Researcher: What is the target?

Modeller: A Rap1a immunity protein domain-containing protein from Shewanella, possibly just one domain of it. All structures and outcomes here are computed, and none rests on a binding measurement.

Researcher: The target sequence is: MKSVYRSFALLALPLLLICNNAKAEVDMGTYLNLCRASQDVCKLMFFSTVDGIKWGVLTNENYRGETDIKTQQHFFCWDELSKKSQSALFDEFFNSLNVNDFSSGTGAQLPLAYAVTASLKAKYPSCKK

The starting minibinder, 94 residues long, is: NNKDKYERLAKARTNLARLLEAFIDAKNAGNTEQAKSIIKQLVAVAKAMIKLAGYSPDDEYVKLLIKVLEKLAKKVGDKEKAKKISEELRKVFQ

This is the structural model for those sequences.
């Protein structure tokens, strides 16, 4: 009878409702559905995502304070990544993508930008020289 | 300032993605007038992005953006808009 006493749980409920009402980012489930509907839209959204990552990495904004990697060059090897066309990066992303991991459940809720960032980091880590 | 430009570009990219999703939904529902209206909004967002980011006209992303918007306009039967999209967007570089 006192399991709901003075309701710490009521604070958590508004946060869940806010998340349910927000359309902040395209998730992987939505992205894959769009890819099935139009290859051109699929490719364009990937290019748009890569462009956003480049802007976020190349600007001196709040991202510098968020990670152990404090410089843009140390997070990705831009020297190697910039040699690749966006079409080549798109092909690499999809060739390495396990669609089943992102079609439902937690994987489908992952932001597209997170999945693309992780793929780029895995393929183009910090420069070796 | 670079923070303002980054935030405005991030908002524009989000708007672009939402409009692309809305276009697919409108087309699948057979709502041709809504789909045409969404293309108009997509072109406006593309213009804003090009002006704000200062892309080269040879940029691979810009070329794809123009190509996709032309294809989407053709898919909803708006041949006049499809012909004008490249011209409208290329004027931004001048």
């Amino acid at each position: 009878m006192k399991s709901v006493y003075r309701s710490f749980a009521l604070l958590a409920l508004p946060l869940l409702l806010i998340c349910n009402n927000a359309k902040a980012e395209v998730d992987m489930g939505t992205y894959l559905n769009l890819c099935r509907a139009s290859q051109d839209v699929c490719k364009l959204m990937f290019f748009s995502t890569v462009d956003g990552i480049k802007w976020g990495v190349l600007t001196n904004e709040n991202y510098r304070g968020e990670t152990d990697i404090k410089t843009q060059q140390h997070f990705f090897c831009w020297d190697e990544l910039s040699k690749k066309s966006q079409s080549a990066l798109f092909d690499e992303f999809f060739n390495s993508l396990n669609v089943n991991d992102f079609s439902s459940g937690t994987g489908a809720q992952l932001p597209l930008a997170y999945a693309v960032t992780a793929s780029l980091k895995a393929k183009y880590p910090s420069c070796k020289k | 300032n670079n923070k303002d430009k980054y935030e405005r570009l991030a908002k524009a990219r989000t708007n672009l993605a939402r409009l692309l999703e809305a276009f697919i939904d409108a087309k699948n529902a057979g709502n041709t007038e809504q789909a045409k209206s969404i293309i108009k909004q997509l072109v406006a967002v593309a213009k804003a992005m090009i002006k704000l980011a200062g892309y080269s006209p040879d940029d691979e992303y810009v070329k794809l953006l123009i190509k996709v918007l032309e294809k989407l306009a053709k898919k909803v039967g708006d041949k006049e808009k499809a012909k004008k999209i490249s011209e409208e967007l290329r004027k931004v570089f001048q």

Where does it sit?

Modeller: Against a mostly helical target surface that includes nonpolar L34, L44, F47 and W55, acidic D40 and D51, and polar Q86 and S87. Binder helices 1 and 3 make most of the contacts.

Researcher: What about Y6M with I24H? In helix 1, Y6 rests on target W55 and G56, and I24 on target L34 and A37.

Modeller: The pair is expected to hurt badly. The binder shifts, M6 only grazes target G52 and G56, and H24 loses target L34. Histidine may be too polar for that patch.

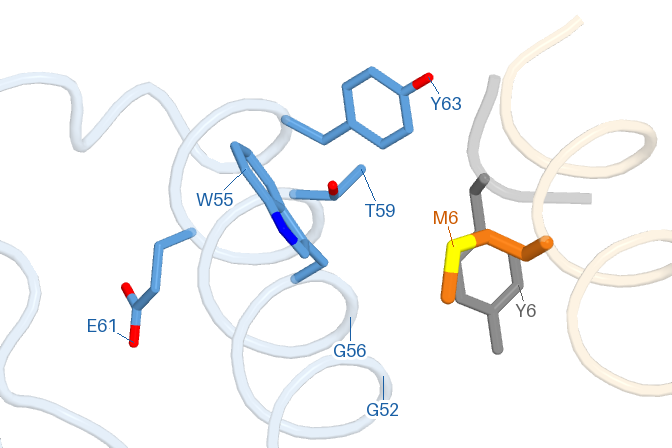
Y6M near target G52, W55 and G56, with the old side chain gray, the new one orange and the target blue. The close-ups each come from a single predicted structure, whose polar contacts are dashed; the text follows the consensus of the predictions, so the two can differ.

Researcher: And Y6M with R13N and S56D? Helix 1's R13 forms a salt bridge with target D51, while loop residue S56 has no lasting contact.

Modeller: These are expected to hurt greatly. The binder moves, and N13 hydrogen-bonds to target S48 and T49 instead. M6 keeps tyrosine's partners, but binder L9 and A53 leave target W55, which may be costly.

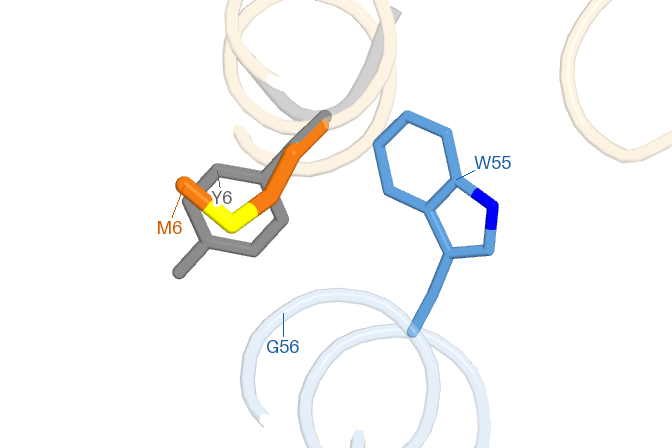
Y6M beside target W55 and G56.

Researcher: Just Y6M and R13N, replacing the same contacts?

Modeller: That too is expected to hurt badly, so the setback does not require S56D. N13 makes the same hydrogen bonds in a shifted pose, and M6 misses target W55.

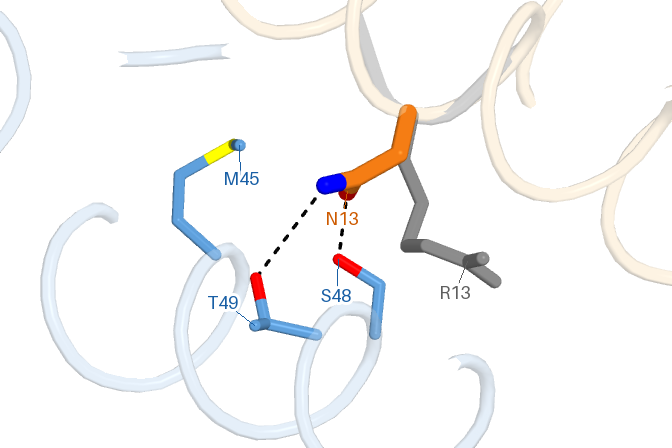
R13N near target M45, S48 and T49.

Researcher: How about L16V, E21G and E60F? In helix 1, L16 brushes target S48 and E21 lies on target L34. Helix 3's E60 rests on target F47 and Q86, hydrogen-bonding to S87 and the Q86 and S87 backbone.

Modeller: They are expected to hurt severely, and no reliable placement emerges. Phenylalanine cannot make those hydrogen bonds, and glycine may weaken the helix.

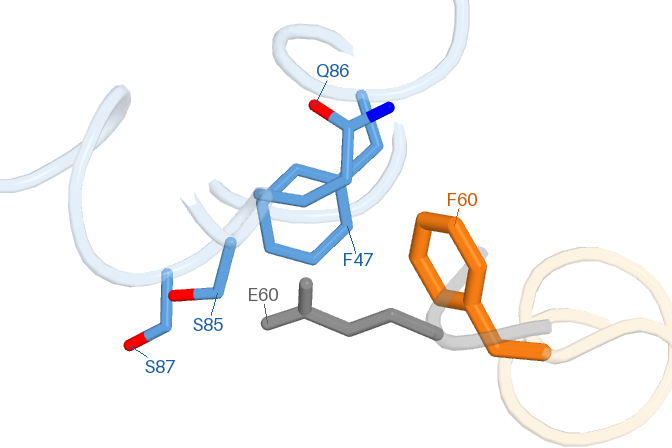
E60F with target F47, Q86 and S87.

Researcher: E60R with K71Y? Besides E60's hydrogen bonds, this involves helix 3's salt bridge from K71 to target D40.

Modeller: Expect it to hurt a great deal. The binder's position is again uncertain, perhaps because polar anchors at both ends of the helix change together.

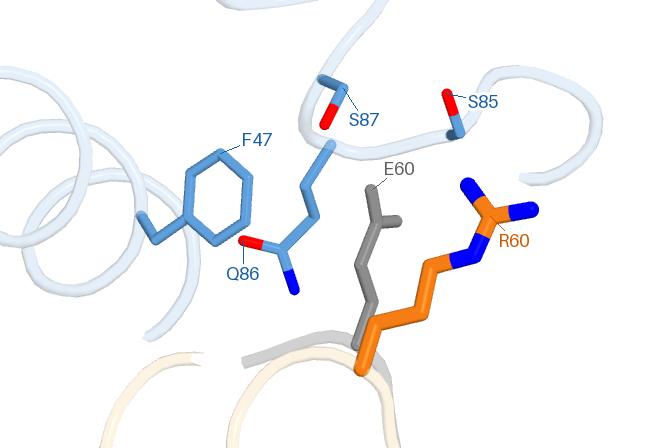
E60R with target F47, Q86 and S87.

Researcher: Consider A17P, E60Q and L64V. Helix 1's A17 touches target M45, E60 holds target Q86 and S87, and helix 3's L64 covers target K43, L44 and F47.

Modeller: This design is expected to hurt. P17 keeps its contact, but Q60 hardly reaches target Q86 and V64 retains only target F47. Even glutamine seems a poor substitute, though shorter valine or helix-straining proline could be responsible.

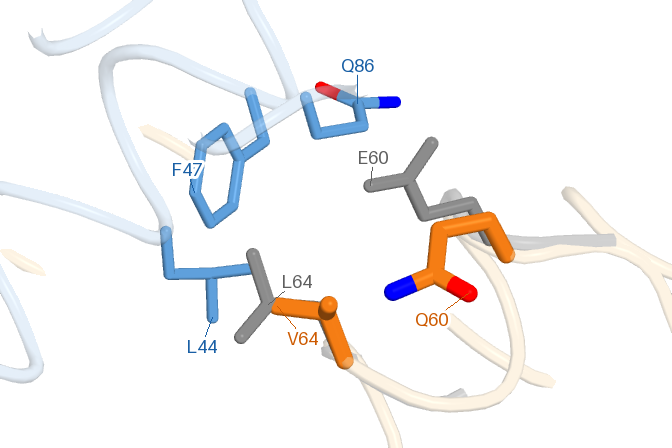
E60Q and L64V near target L44, F47 and Q86.

Researcher: D4A with E60H? D4, in helix 1, has no regular partner, unlike hydrogen-bonded E60.

Modeller: They are expected to hurt considerably. The binder shifts, A4 stays free, and H60 merely rests on target F47. The missing hydrogen bonds are the likelier cause.

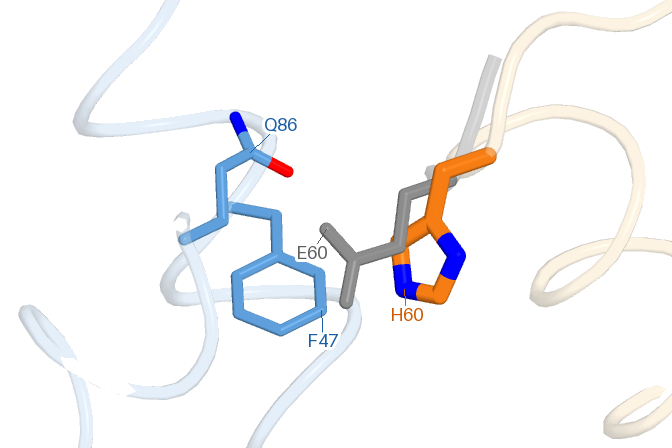
E60H near target F47 and Q86.

Researcher: Y55T with E60F? Binder loop residue Y55 hydrogen-bonds to target D51, as E60 does to target S87.

Modeller: This is expected to hurt heavily. T55 loses contact, while F60 lies against target F47 and Q86. Packing apparently cannot make up for the polar links.

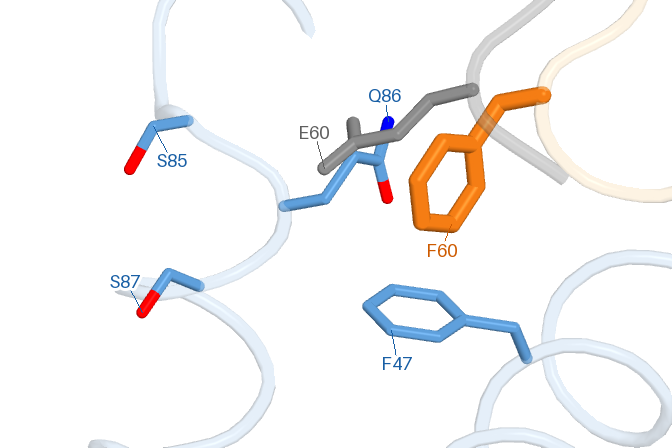
E60F beside target F47, Q86 and S87.

Researcher: E60W with K71H, at the residues linked to target S87 and D40?

Modeller: They are expected to hurt a lot. W60 only leans on target Q86, and H71 scarcely meets target D40. Shorter and usually uncharged, histidine probably replaces lysine poorly.

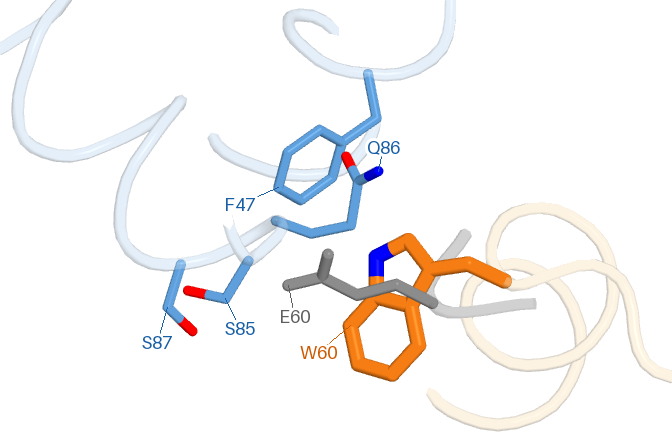
E60W beside target F47, Q86 and S87.

Researcher: Y6M with V92A? Y6 lies on target W55 and G56, and helix 4's V92 has no steady contact.

Modeller: This pair is expected to help, and becomes the best design so far. M6 packs against target W55 and T59, while binder K3 and T14 gain target Y63 and A24. Flexible methionine may suit the tryptophan ring, but it also appears in losing designs. A92 remains off the interface, so credit is unclear.

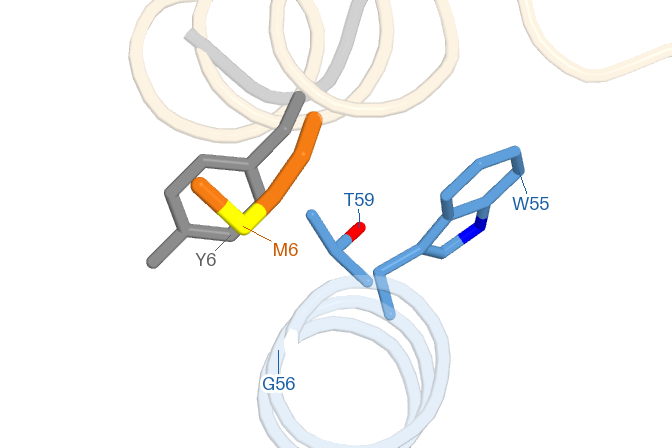
Y6M near target W55, G56 and T59.

Researcher: Keeping both, what about K5L, L9S and A48L? Helix 1's K5 and L9 lie against target W55, and helix 2's A48 has no stable contact.

Modeller: The set is expected to hurt markedly. The pose changes and none of the three holds the target. Uncovering the tryptophan probably matters, since serine is small and polar.

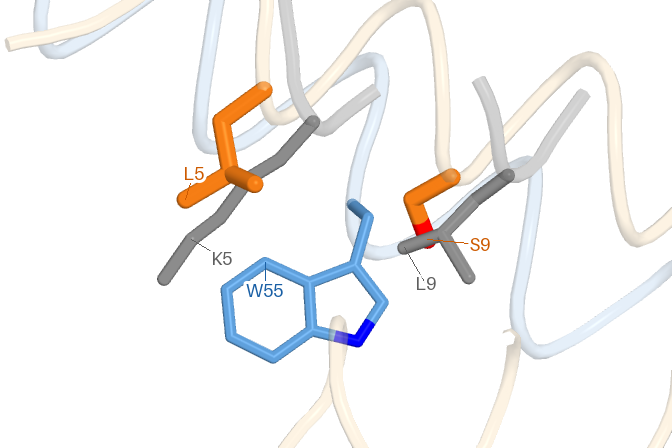
K5L and L9S near target W55.

Researcher: K5V, E21A and I24D? K5 touches target W55, while E21 and I24 share target L34.

Modeller: These are expected to hurt badly. V5 loses contact, A21 skims target T30 and L34, and D24 keeps target L34 but loses A37. A charge against leucine is probably unfavorable.

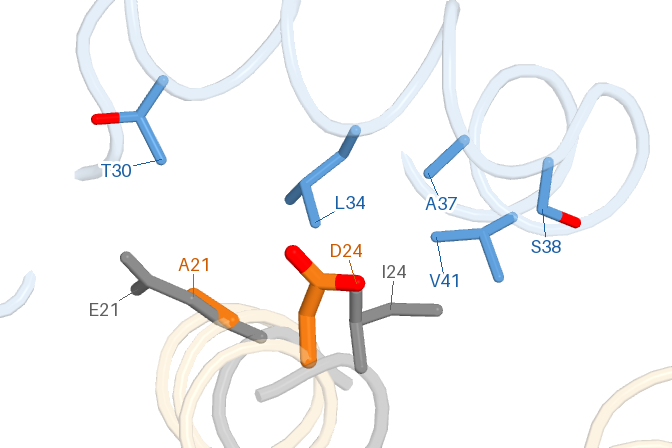
I24D and E21A near target T30, L34 and A37.

Researcher: E21A with I24H, at those same neighbors of target L34?

Modeller: Again, expect it to hurt greatly. The binder shifts, A21 makes only glancing contact, and H24 meets target L34 alone. Every polar replacement of I24 accompanies a large loss, suggesting a nonpolar preference.

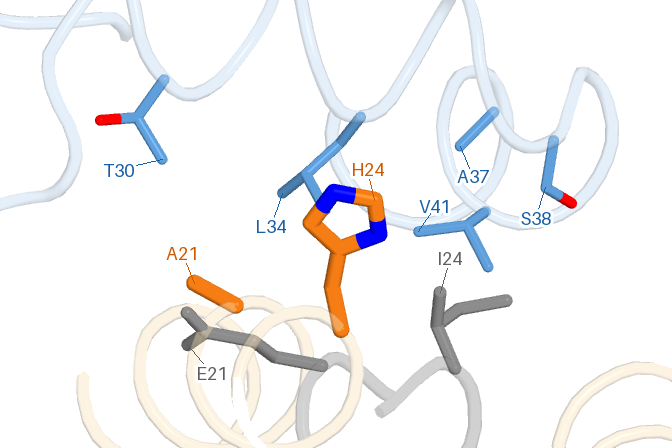
I24H and E21A near target T30, L34 and A37.

Researcher: N2L, K3S and R18F, all in helix 1? N2 grazes target W55, T59 and N62, K3 touches target Y63, and R18 hydrogen-bonds to the target K23 backbone.

Modeller: They are expected to hurt. All three lose contact, and phenylalanine cannot donate that hydrogen bond, so these peripheral contacts may count.

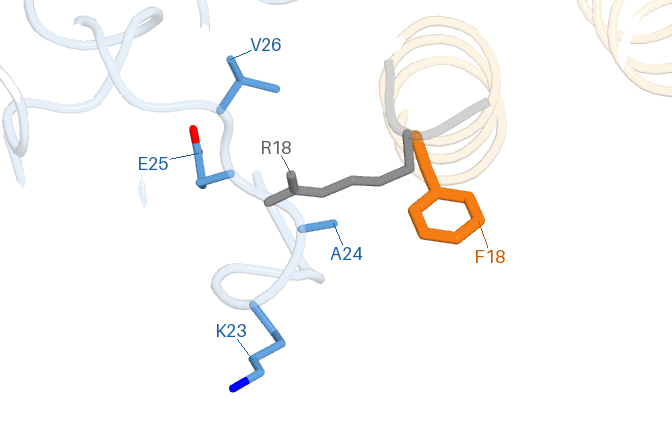
R18F near target K23, A24 and V26.

Researcher: M6W, L9M and L64I? M6 touches target W55 and T59, L9 target W55, and L64 target K43, L44 and F47.

Modeller: Together they are expected to hurt substantially. W6 adds target G56, M9 leaves target W55, and I64 trades target K43 for D40. All stay nonpolar, so shape may be the issue.

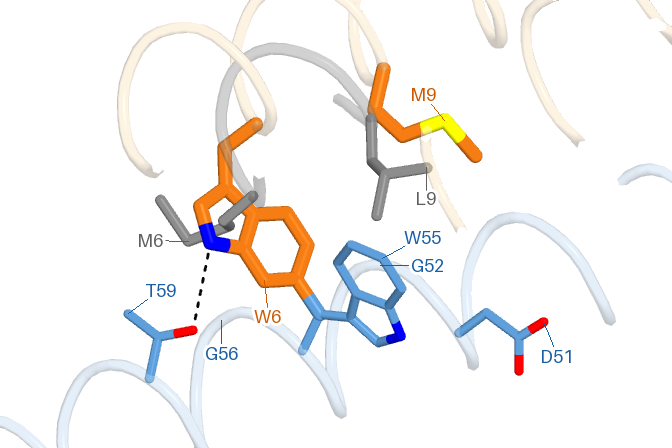
M6W and L9M near target W55, G56 and T59.

Researcher: R13N, E21A and L65M? R13 pairs with target D51, E21 touches target L34, and helix 3's L65 rests on target L44.

Modeller: This combination is expected to help, and is now the best design so far. N13 packs against target S48 and D51, while A21 and M65 touch the target only lightly. The binder shifts, bringing K3 to target N62 and M6 to target L58 and N62. That repositioning may be the benefit, but the contacts do not settle it, and R13N and E21A both appear in losing designs.

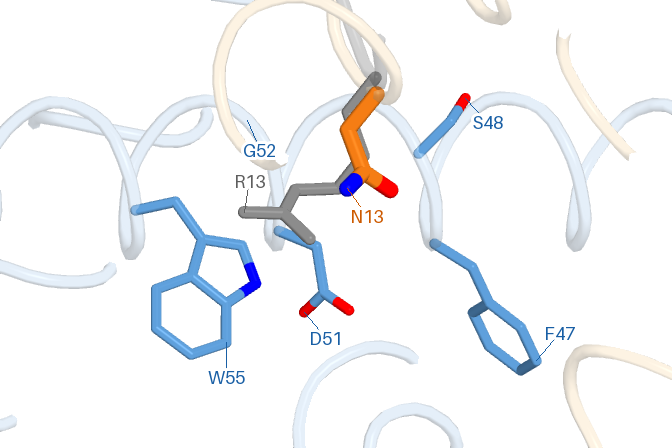
R13N near target S48, D51 and G52.

Researcher: Which design is best overall?

Modeller: That one, carrying Y6M, R13N, E21A, L65M and V92A. It is predicted to be far better than the start, with a confidently modelled interface.

Its sequence is: NNKDKMERLAKANTNLARLLAAFIDAKNAGNTEQAKSIIKQLVAVAKAMIKLAGYSPDDEYVKLMIKVLEKLAKKVGDKEKAKKISEELRKAFQ

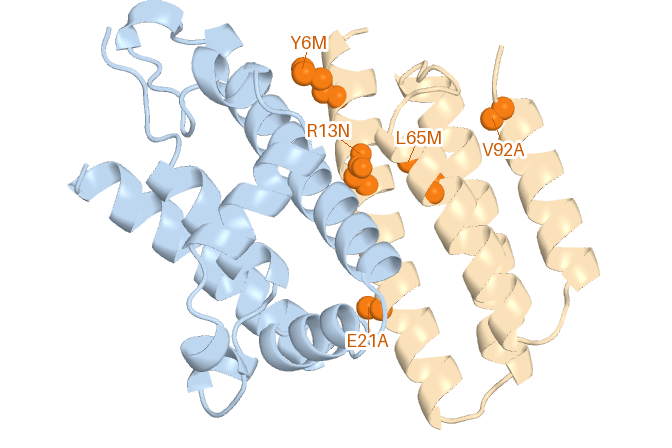
The final complex, with the target pale blue, the binder pale orange and mutated side chains as orange spheres.

Researcher: What does this target want from a binder?

Modeller: The predictions favor nonpolar cover for target W55 from binder M6, L9 and A10, and for target L34 from I24. Binder L20, Y61, L64 and V68 surround target L44, with Y61 and L64 also covering target F47.

They also favor glutamate at binder position 60, hydrogen-bonded to target S87, and lysines facing acids: K67 and K71 at target D40, and K3 at target E66. The salt bridge from binder position 13 appears dispensable in the right company.

They argue against replacing binder E60, K71 or L9, or making position 24 polar. Since mutations come in groups, these preferences are inferences, and a mutation that accompanies a loss in one combination can belong to a gain in another.